Side-chain requirements for an antibody Fv against a winged helix-turn-helix protein

A surface rich in charged and polar groups poses a chemical problem for any binder: those groups are already well served by water, and covering them has a cost that packing and new hydrogen bonds must repay. The site considered here, on a winged helix-turn-helix domain-containing protein from Streptosporangiaceae, is of this kind. It spans helices and loops and mixes glutamates and arginines with a few uncharged side chains.

The target sequence is: MSVGLDYDETRPKWRQVYAHVKERIRSGELPPRSKVSEHRLVAEYGVVRDTVRKALRALREDGYVYTEHGIGSFVAEENAWPDD

The starting Fv is: VH: EVQLVQSGAEVKKPGESLKISCKGSGYTSTSGITGWVRQMPGKGLEWMGVIFSFSLTTRYSPSFQGQVTISADKSISTAYLQWSSLKASDTAMYYCARAERYYDGSGSSYAFDVWGKGTTVTVSS VL: QSVLTQPPSASGTPGQRVTISCSGSSSNLGSDRVYWYQQLPGTAPKLFIYRGSERASGVPDRFSGSKSGTSASLAISGLRSEDEADYYCAARENAVTPGVFGTGTKVTVL

Folding the sequences together gives this model.
């Protein structure tokens, strides 16, 4: 089973998850308005929920993800993404 | 250095199935995008579709949706292109191409900068 | 189905400038970056220009790309015999990866 990343143990996992999800968004693997689920990310990345929550918080703060209260979190439209 | 090695030339008859492969080496991440391109004899390049290595999500160009199957085996860094029933019109060169996920820039596209040498498929009765 | 249209051929003598056009629509070139690929006879395509104007590693500076509105252009200055190849533009359609290729232009060095 291929679970998670080849994590660098000297750096926080949540930063590595953040960076990887960002690339999936920018590549179109996770297109705008698609749902971003904590449960699915926990399973895909093989990390604890708090790690995913930290990464999602950073993604939201940077404009890659938005949350509709009571509905869920979603990939933001491309015009909301920061310049790299 | 990222490299792609494609399976050998195929000579088939109409109605037969076929699965060709594209084995990668030297990948710098657990992710990336592998695409398949068709080039019919004397014609241009056509994107057929892509597969995202991390999630195994596939995206097909509209004219190829339902015509072929793209898949991958992540454990051996290999992508596949498959037909259930070949037609004479499937006679073409098939290239695989790779984009690593570490594309930097403001665009939302990947640069497909690594290509296999191609697999010739000939379908004739 | 969207198409990126290129002239089927272009030619020049050594040292001349050859320009290849790529015509699209708002759903591809109007909203996305253009890429250019060179395909030498009998070989796989090679990425030459990415992100509209960036040259790939090893690509001579006599190759340049530009884009305006729904059109893009590849220019080859100082044409050389080794530039004889097919050239394809490419862009995403409605942000869908991998997008579409242009119809291709055969460049002939006279």

Numbering runs sequentially along each chain rather than following an antibody scheme. Binder residues carry the label VH or VL, and unlabelled residues belong to the target. All structures and changes in binding come from a computational model of the interface, and none has been measured.

The starting design is the current lead at the outset. Its CDR-H2 places VH Phe52 against Ser27 and Glu29, and VH Phe54 against His20, Arg24, Glu44 and Tyr45, while VH Ser55 and VH Arg59 hydrogen bond to Glu29. From CDR-H3, VH Arg101 rests on Glu23 and VH Tyr110 on Ser27. Each mutant is made from the current lead and compared with it.

The first mutant, VH F52K, gives a large predicted loss. The phenylalanine lies against Ser27 and Glu29, whereas the lysine has no reliably modelled placement. A positive charge might seem a natural partner for Glu29, but the result suggests that a flat, nonpolar face serves this loop better. The starting design is kept.

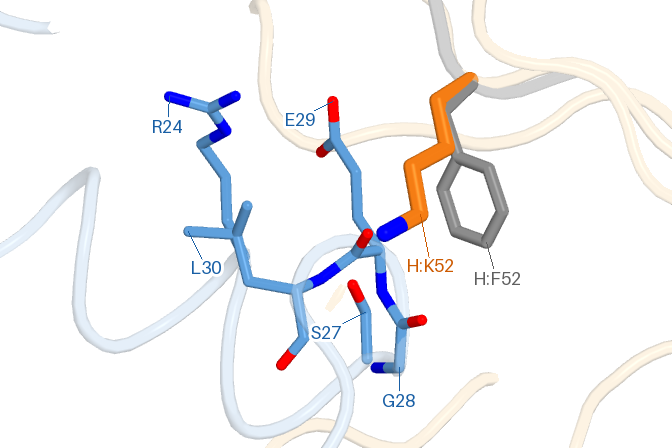
VH F52K overlaid on the earlier pose near Ser27, Gly28 and Glu29, with the old side chain gray, the new one orange and target residues blue. These views use one predicted model apiece and draw its polar contacts as dashes; a bond that most other predictions lack is treated as absent in the text.

VH S55G is expected to hurt. The serine hydrogen bonds to Glu29, and with glycine the binding geometry becomes uncertain. Removing the hydroxyl takes a donor away from the carboxylate and may also loosen CDR-H2, so the serine stays.

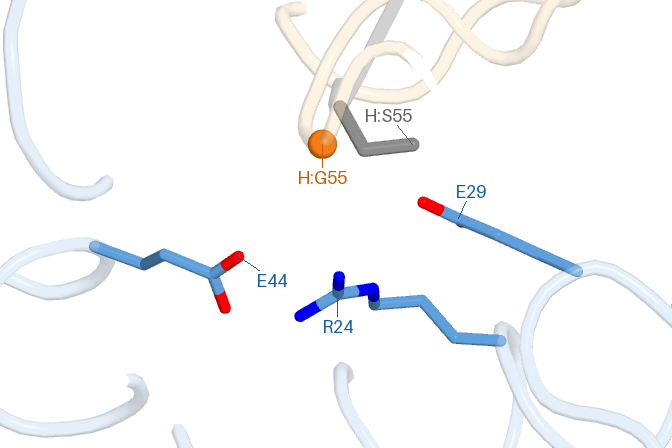
VH S55G with Arg24, Glu29 and Glu44.

With VL A95Q, in CDR-L3, predicted binding is stronger. The alanine has no persistent contact, but the longer glutamine reaches Glu78 and packs against it. The pose also shifts, bringing hydrogen bonds from VH Ser31 to Glu23, from the VH Gly107 backbone to Arg26, and from VH Ser108 to the Arg26 backbone. The benefit may owe as much to this reseating as to the glutamine's own contact. This mutant becomes the current lead.

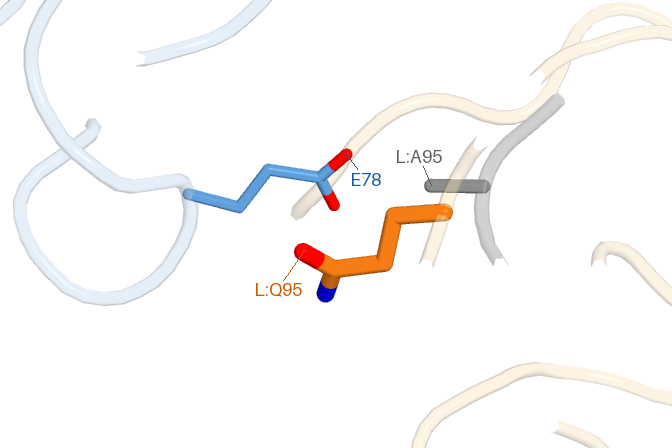
VL A95Q with Glu78.

VH R101F, in CDR-H3, produces a predicted loss. In the current lead the arginine no longer holds a steady contact, while the phenylalanine packs against Glu23 and Ser27. The binder moves, however. VH Phe54 gains Leu5 and VH Tyr103 gains Ala19 and His20, but hydrogen bonds disappear between VH Thr30 and His20, VH Ser31 and Glu23, and the VH Ser55 backbone and Glu29. Here the added packing apparently fails to repay them, and the mutation is set aside.

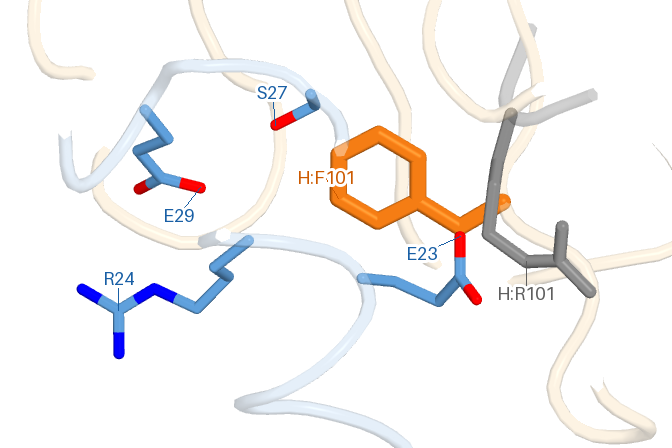
VH R101F with Glu23, Arg24, Ser27 and Glu29.

Combining VH F52Q, VH G107Y and VL T97H makes predicted binding much weaker. Beforehand, VH Phe52 covers Gly28 and Glu29, the VH Gly107 backbone bonds to Arg26, and VL Thr97 grazes Ser27. None of the replacements can be placed with confidence. Loss of the phenyl ring and crowding at the former glycine are both plausible causes, but they cannot be separated. All three are dropped.

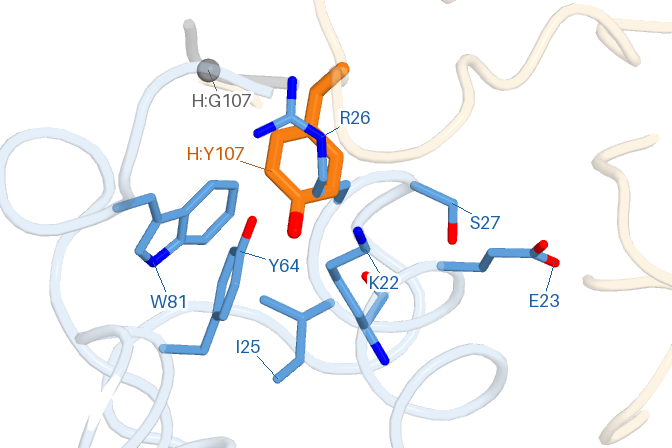
VH G107Y overlaid on the earlier pose near Glu23, Arg26, Ser27 and Trp81.

Predicted binding is weaker for VH R59L. The arginine hydrogen bonds to the backbone of Gly28 and Glu29, a role that leucine, shorter and without side-chain donors, cannot fill. The leucine makes no lasting contact, and VL Gln95 leaves Glu78, although VH Phe52 regains Ser27. The exposed backbone of this loop seems to favor a long donor, and arginine is retained.

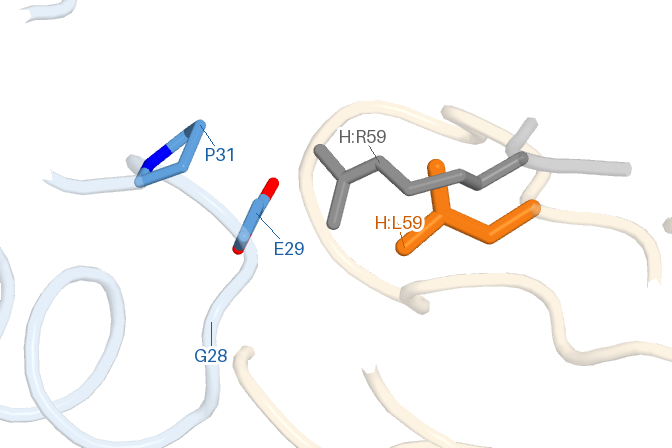
VH R59L with Gly28, Glu29 and Pro31.

The CDR-H3 mutations VH Y103R, D104P and Y110T are together expected to hurt. VH Tyr103 and VH Asp104 only brush Arg26 and Asp84, respectively, and their replacements have no steady contact. At VH 110, tyrosine's packing on Ser27 dwindles to a light touch from threonine. The pose shifts, hydrogen bonds to His20, Glu23 and Arg26 are lost, and VL Arg33 comes close to the like charge of Arg26. Lost packing and repulsion could both contribute, and the current lead is unchanged.

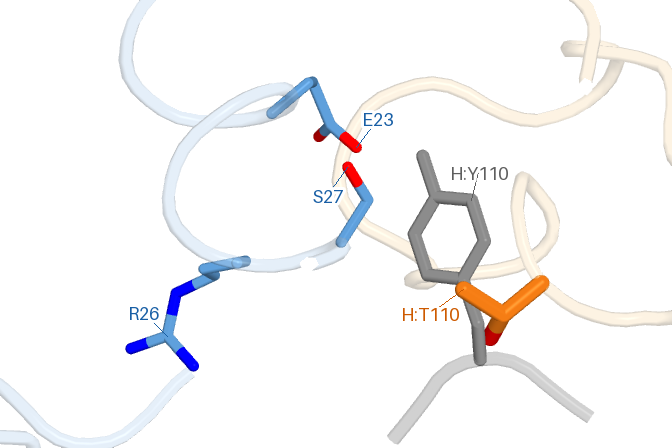
VH Y110T with Glu23, Arg26 and Ser27.

A large predicted loss follows VH F52D, S55N and R59Q. The original residues all converge on Glu29, by packing or hydrogen bonding, and no dependable arrangement emerges for their substitutes. Aspartate would put a negative charge beside that glutamate just as the arginine's positive charge is removed. This is a reasonable explanation, though no single mutation can be blamed, and none is kept.

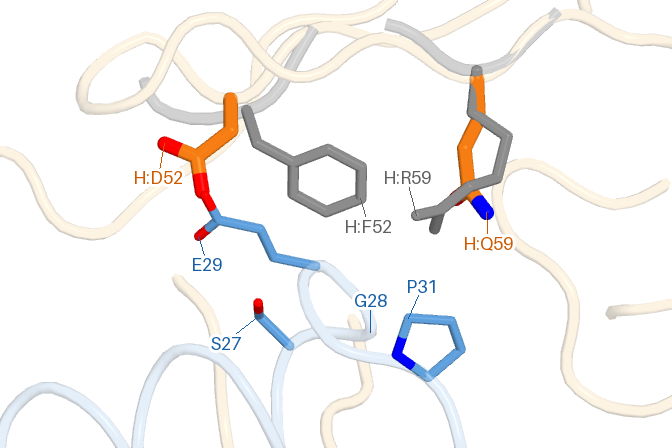
VH R59Q and F52D overlaid on the earlier pose near Ser27, Gly28, Glu29 and Pro31.

Together, VH I33L, R101F and Y103L yield a predicted gain. VH Leu33 gives up the isoleucine's contact with Ser27, while VH Phe101 packs on Glu23 and Ser27, where the arginine had no steady hold. VH Leu103 exchanges the tyrosine's glancing contact with Arg26 for packing on His20 and Glu23. In the shifted pose, VH Phe52 also meets Ser27 and VL Thr97 bonds to its backbone, while hydrogen bonds to His20, Glu23 and Arg26 are lost. Since VH R101F alone was unfavorable, its value appears to depend on its neighbors, which may let nonpolar side chains settle together along the helix. All three mutations pass into the current lead.

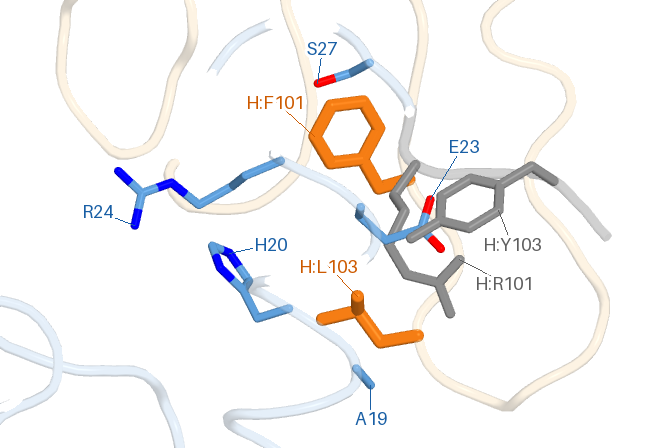
VH Y103L and R101F, with the old binder overlaid on the new pose, near Ala19, His20, Glu23 and Ser27.

VH F101R, VH L103Y and VL Q95A weaken predicted binding. These reversions leave VH I33L as the only difference from the starting design. The pose moves, both CDR-H3 positions lose their packing around Glu23, and VL Ala95 merely skims Pro32 and Glu78, where the glutamine had packed on the latter. VH Leu33 alone thus does not account for the progress so far, and the reversions are discarded.

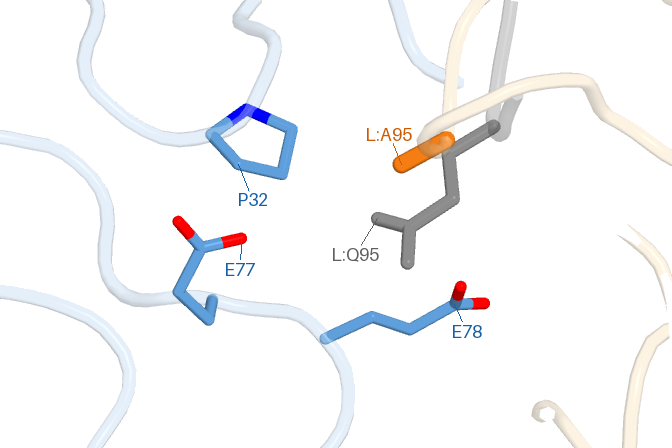
VL Q95A with Pro32, Glu77 and Glu78.

For VH S55F, predicted binding is far weaker. The serine's hydrogen bonds to Glu29 give way to a ring packed against His20, Arg24, Glu44 and Tyr45. That patch was already occupied by VH Phe54, which loses Arg24, Glu44 and Tyr45 and now meets Gly4. VH Thr57 takes up Glu29, apparently without making good the disruption. Taken with the glycine mutant, this argues for a small hydrogen-bonding side chain, and serine remains.

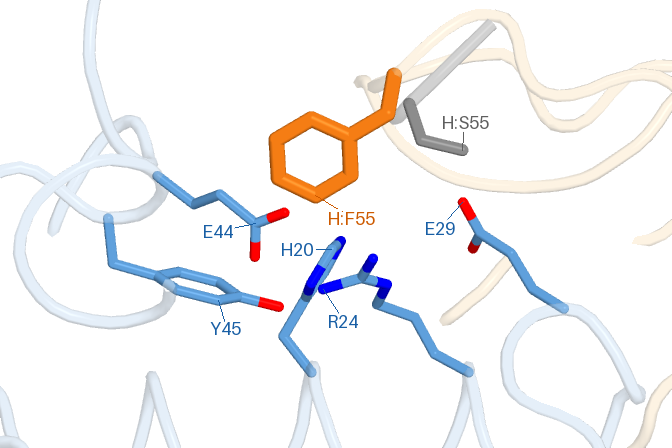
VH S55F with His20, Arg24, Glu29, Glu44 and Tyr45.

VL R92Y, in CDR-L3, brings a predicted loss. The arginine lies loosely beside Arg26, Ser27 and Gly28, whereas tyrosine packs on Ser27 and bonds to its backbone. Meanwhile VH Phe52 and VL Thr97 lose Ser27, and the VH Ser55 backbone loses its bond to Glu29. The tyrosine seems to displace existing partners of this region, and it is not carried forward.

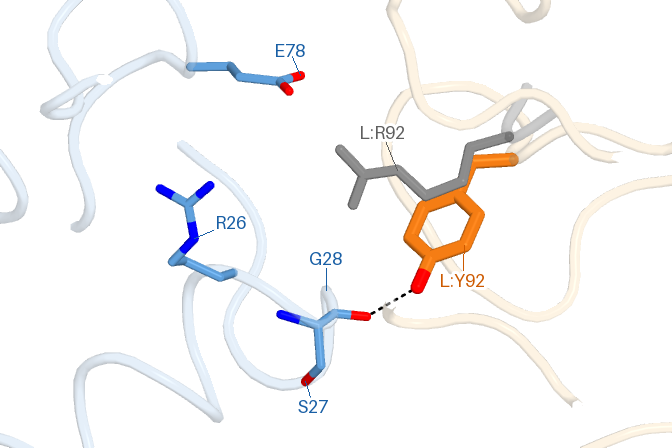
VL R92Y with Arg26, Ser27, Gly28 and Glu78.

VH F101L is expected to hurt. Phenylalanine spans Glu23 and Ser27, about one helical turn apart, but leucine reaches only Glu23. New packing between VH Arg59 and Pro31 does not compensate. Nonpolar character alone appears insufficient here, and the ring is kept.

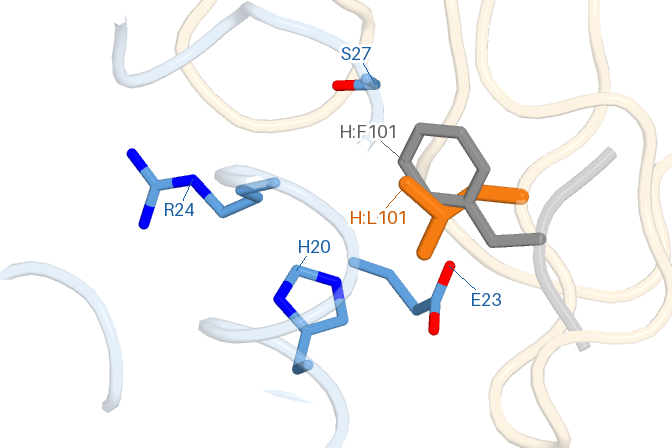
VH F101L with His20, Glu23, Arg24 and Ser27.

With VH F54E the predicted loss is large. The phenylalanine nestles among Leu5, His20, Arg24, Glu44 and Tyr45, while the glutamate leaves this pocket and contacts only Val3. Despite the nearby Arg24, a carboxylate would probably be costly to bury next to Glu44. CDR-H3 picks up contacts with Gln16, His20 and Glu23, but the current lead stands.

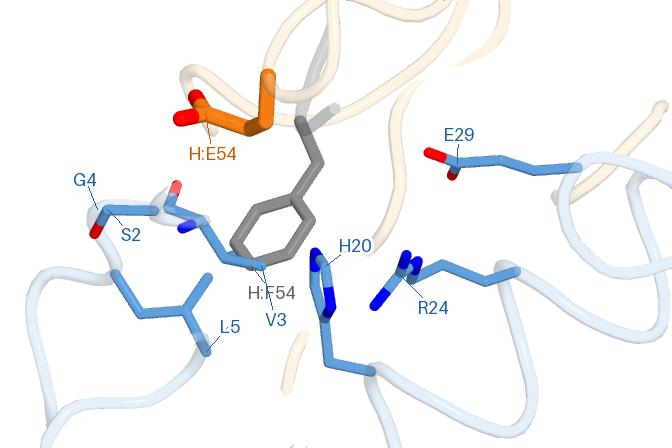
VH F54E with Val3, Leu5, His20 and Arg24.

VH F54Y also makes predicted binding much weaker. Tyrosine keeps all the packing partners of phenylalanine and adds a hydrogen bond to the Glu44 backbone, so the contacts do not explain the result. Possibly the pocket accommodates a polar group poorly, even a single hydroxyl. Phenylalanine is retained.

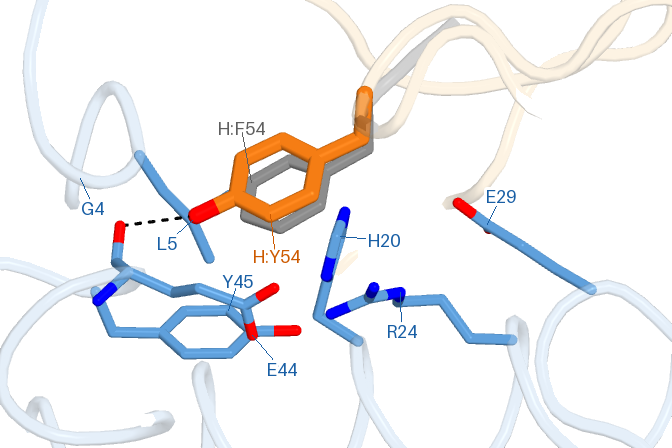
VH F54Y with Leu5, His20, Arg24, Glu44 and Tyr45.

VH F101V is expected to hurt substantially. Like leucine, valine keeps Glu23 and loses Ser27. The VH Ser55 backbone also loses its bond to Glu29, while VH Lys74 in the framework meets Met1. The heavier penalty fits a need for reach at this position, since valine is shorter still. The current lead is unchanged.

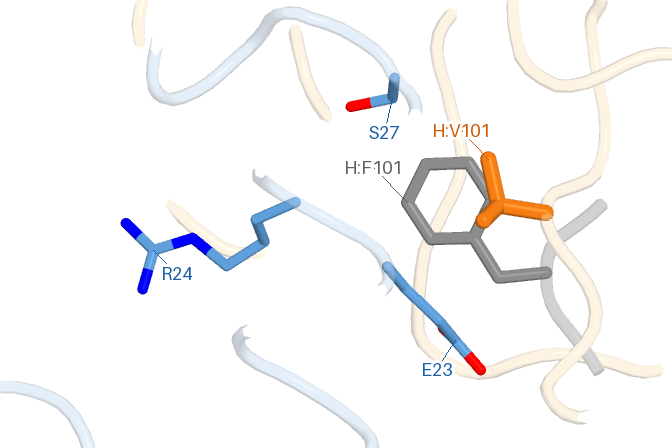
VH F101V with Glu23, Arg24 and Ser27.

The mutant carrying VH F52H, VH F101N and VL Q95K shows a large predicted loss. In a shifted pose, VH His52 keeps the ring's packing, adds Gly28 and bonds to the Ser27 backbone, which VL Thr97 releases. VH Asn101 abandons Glu23 and Ser27 to hydrogen bond with His20. VL Lys95 leaves Glu78 for Trp81 and a salt bridge with Asp83. These polar interactions compete with water and may not replace the packing of the phenylalanines, although individual effects are unresolved. The set is rejected.

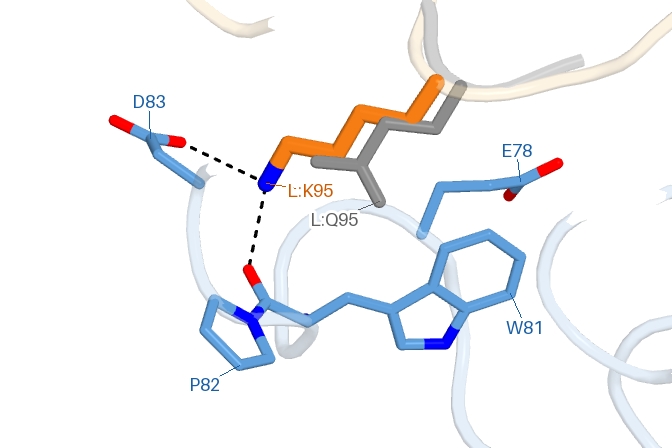
VL Q95K, with the old binder overlaid on the new pose, near Glu78, Trp81, Pro82 and Asp83.

VL E93V, in CDR-L3, is expected to help. Neither glutamate nor valine makes a steady contact with the target. Nearby, VL Gln95 gains packing on Pro32, while VL Thr97 loses its bond to the Ser27 backbone. The effect is presumably indirect, through the shape of the loop or the removal of a negative charge near a site bearing several acids. This mutant becomes the current lead.

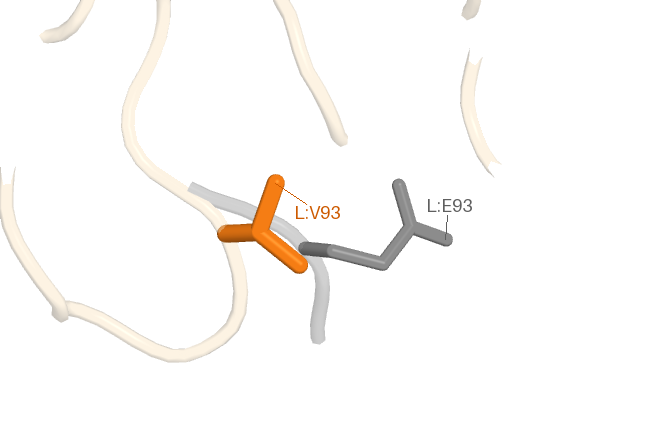
VL E93V, with no target residue close enough to be drawn.

That mutant is the best design overall. It carries VH I33L, R101F and Y103L with VL E93V and A95Q, its interface is modelled with confidence, and its predicted binding is much stronger than that of the starting design.

Its sequence is: VH: EVQLVQSGAEVKKPGESLKISCKGSGYTSTSGLTGWVRQMPGKGLEWMGVIFSFSLTTRYSPSFQGQVTISADKSISTAYLQWSSLKASDTAMYYCARAEFYLDGSGSSYAFDVWGKGTTVTVSS VL: QSVLTQPPSASGTPGQRVTISCSGSSSNLGSDRVYWYQQLPGTAPKLFIYRGSERASGVPDRFSGSKSGTSASLAISGLRSEDEADYYCAARVNQVTPGVFGTGTKVTVL

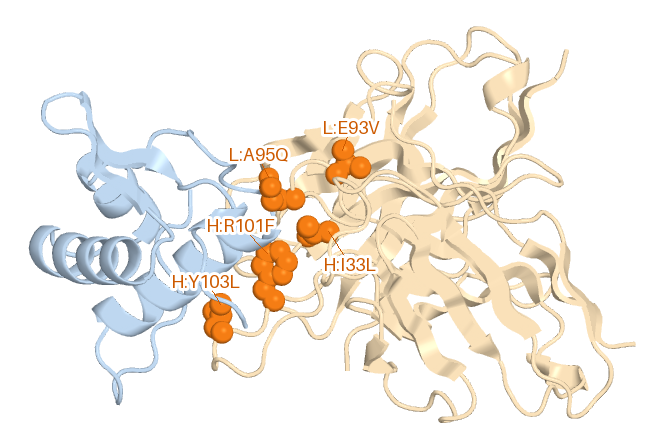
The final complex, with the target pale blue, the binder pale orange and side chains that differ from the start as orange spheres.

For this target, the predictions favor nonpolar packing on the helices, bordered by hydrogen bonds to the adjoining loop. CDR-H2 is especially sensitive. The pocket formed by Leu5, His20, Arg24, Glu44 and Tyr45 prefers phenylalanine at VH 54, even over tyrosine. The stretch from Ser27 to Glu29 favors phenylalanine at VH 52, a small hydroxyl-bearing residue at VH 55 and the long donor of arginine at VH 59.

In CDR-H3, the predictions favor a ring at VH 101 that spans Glu23 and Ser27, in the company of leucines at VH 33 and VH 103. VH Tyr110 covers Glu23, Arg26 and Ser27 in the final model, though it is never tested alone. On VL, glutamine is preferred to alanine at 95, valine to glutamate at 93, and arginine to tyrosine at 92. The modelled salt bridges from VL Arg33 to Glu78 and VL Arg51 to Asp84 remain untested.

The predictions disfavor charged or polar replacements for the phenylalanines, shorter side chains at VH 101, and bulky additions that displace established contacts. A new contact at the mutated position is an unreliable guide unless the rest of the interface can accommodate it.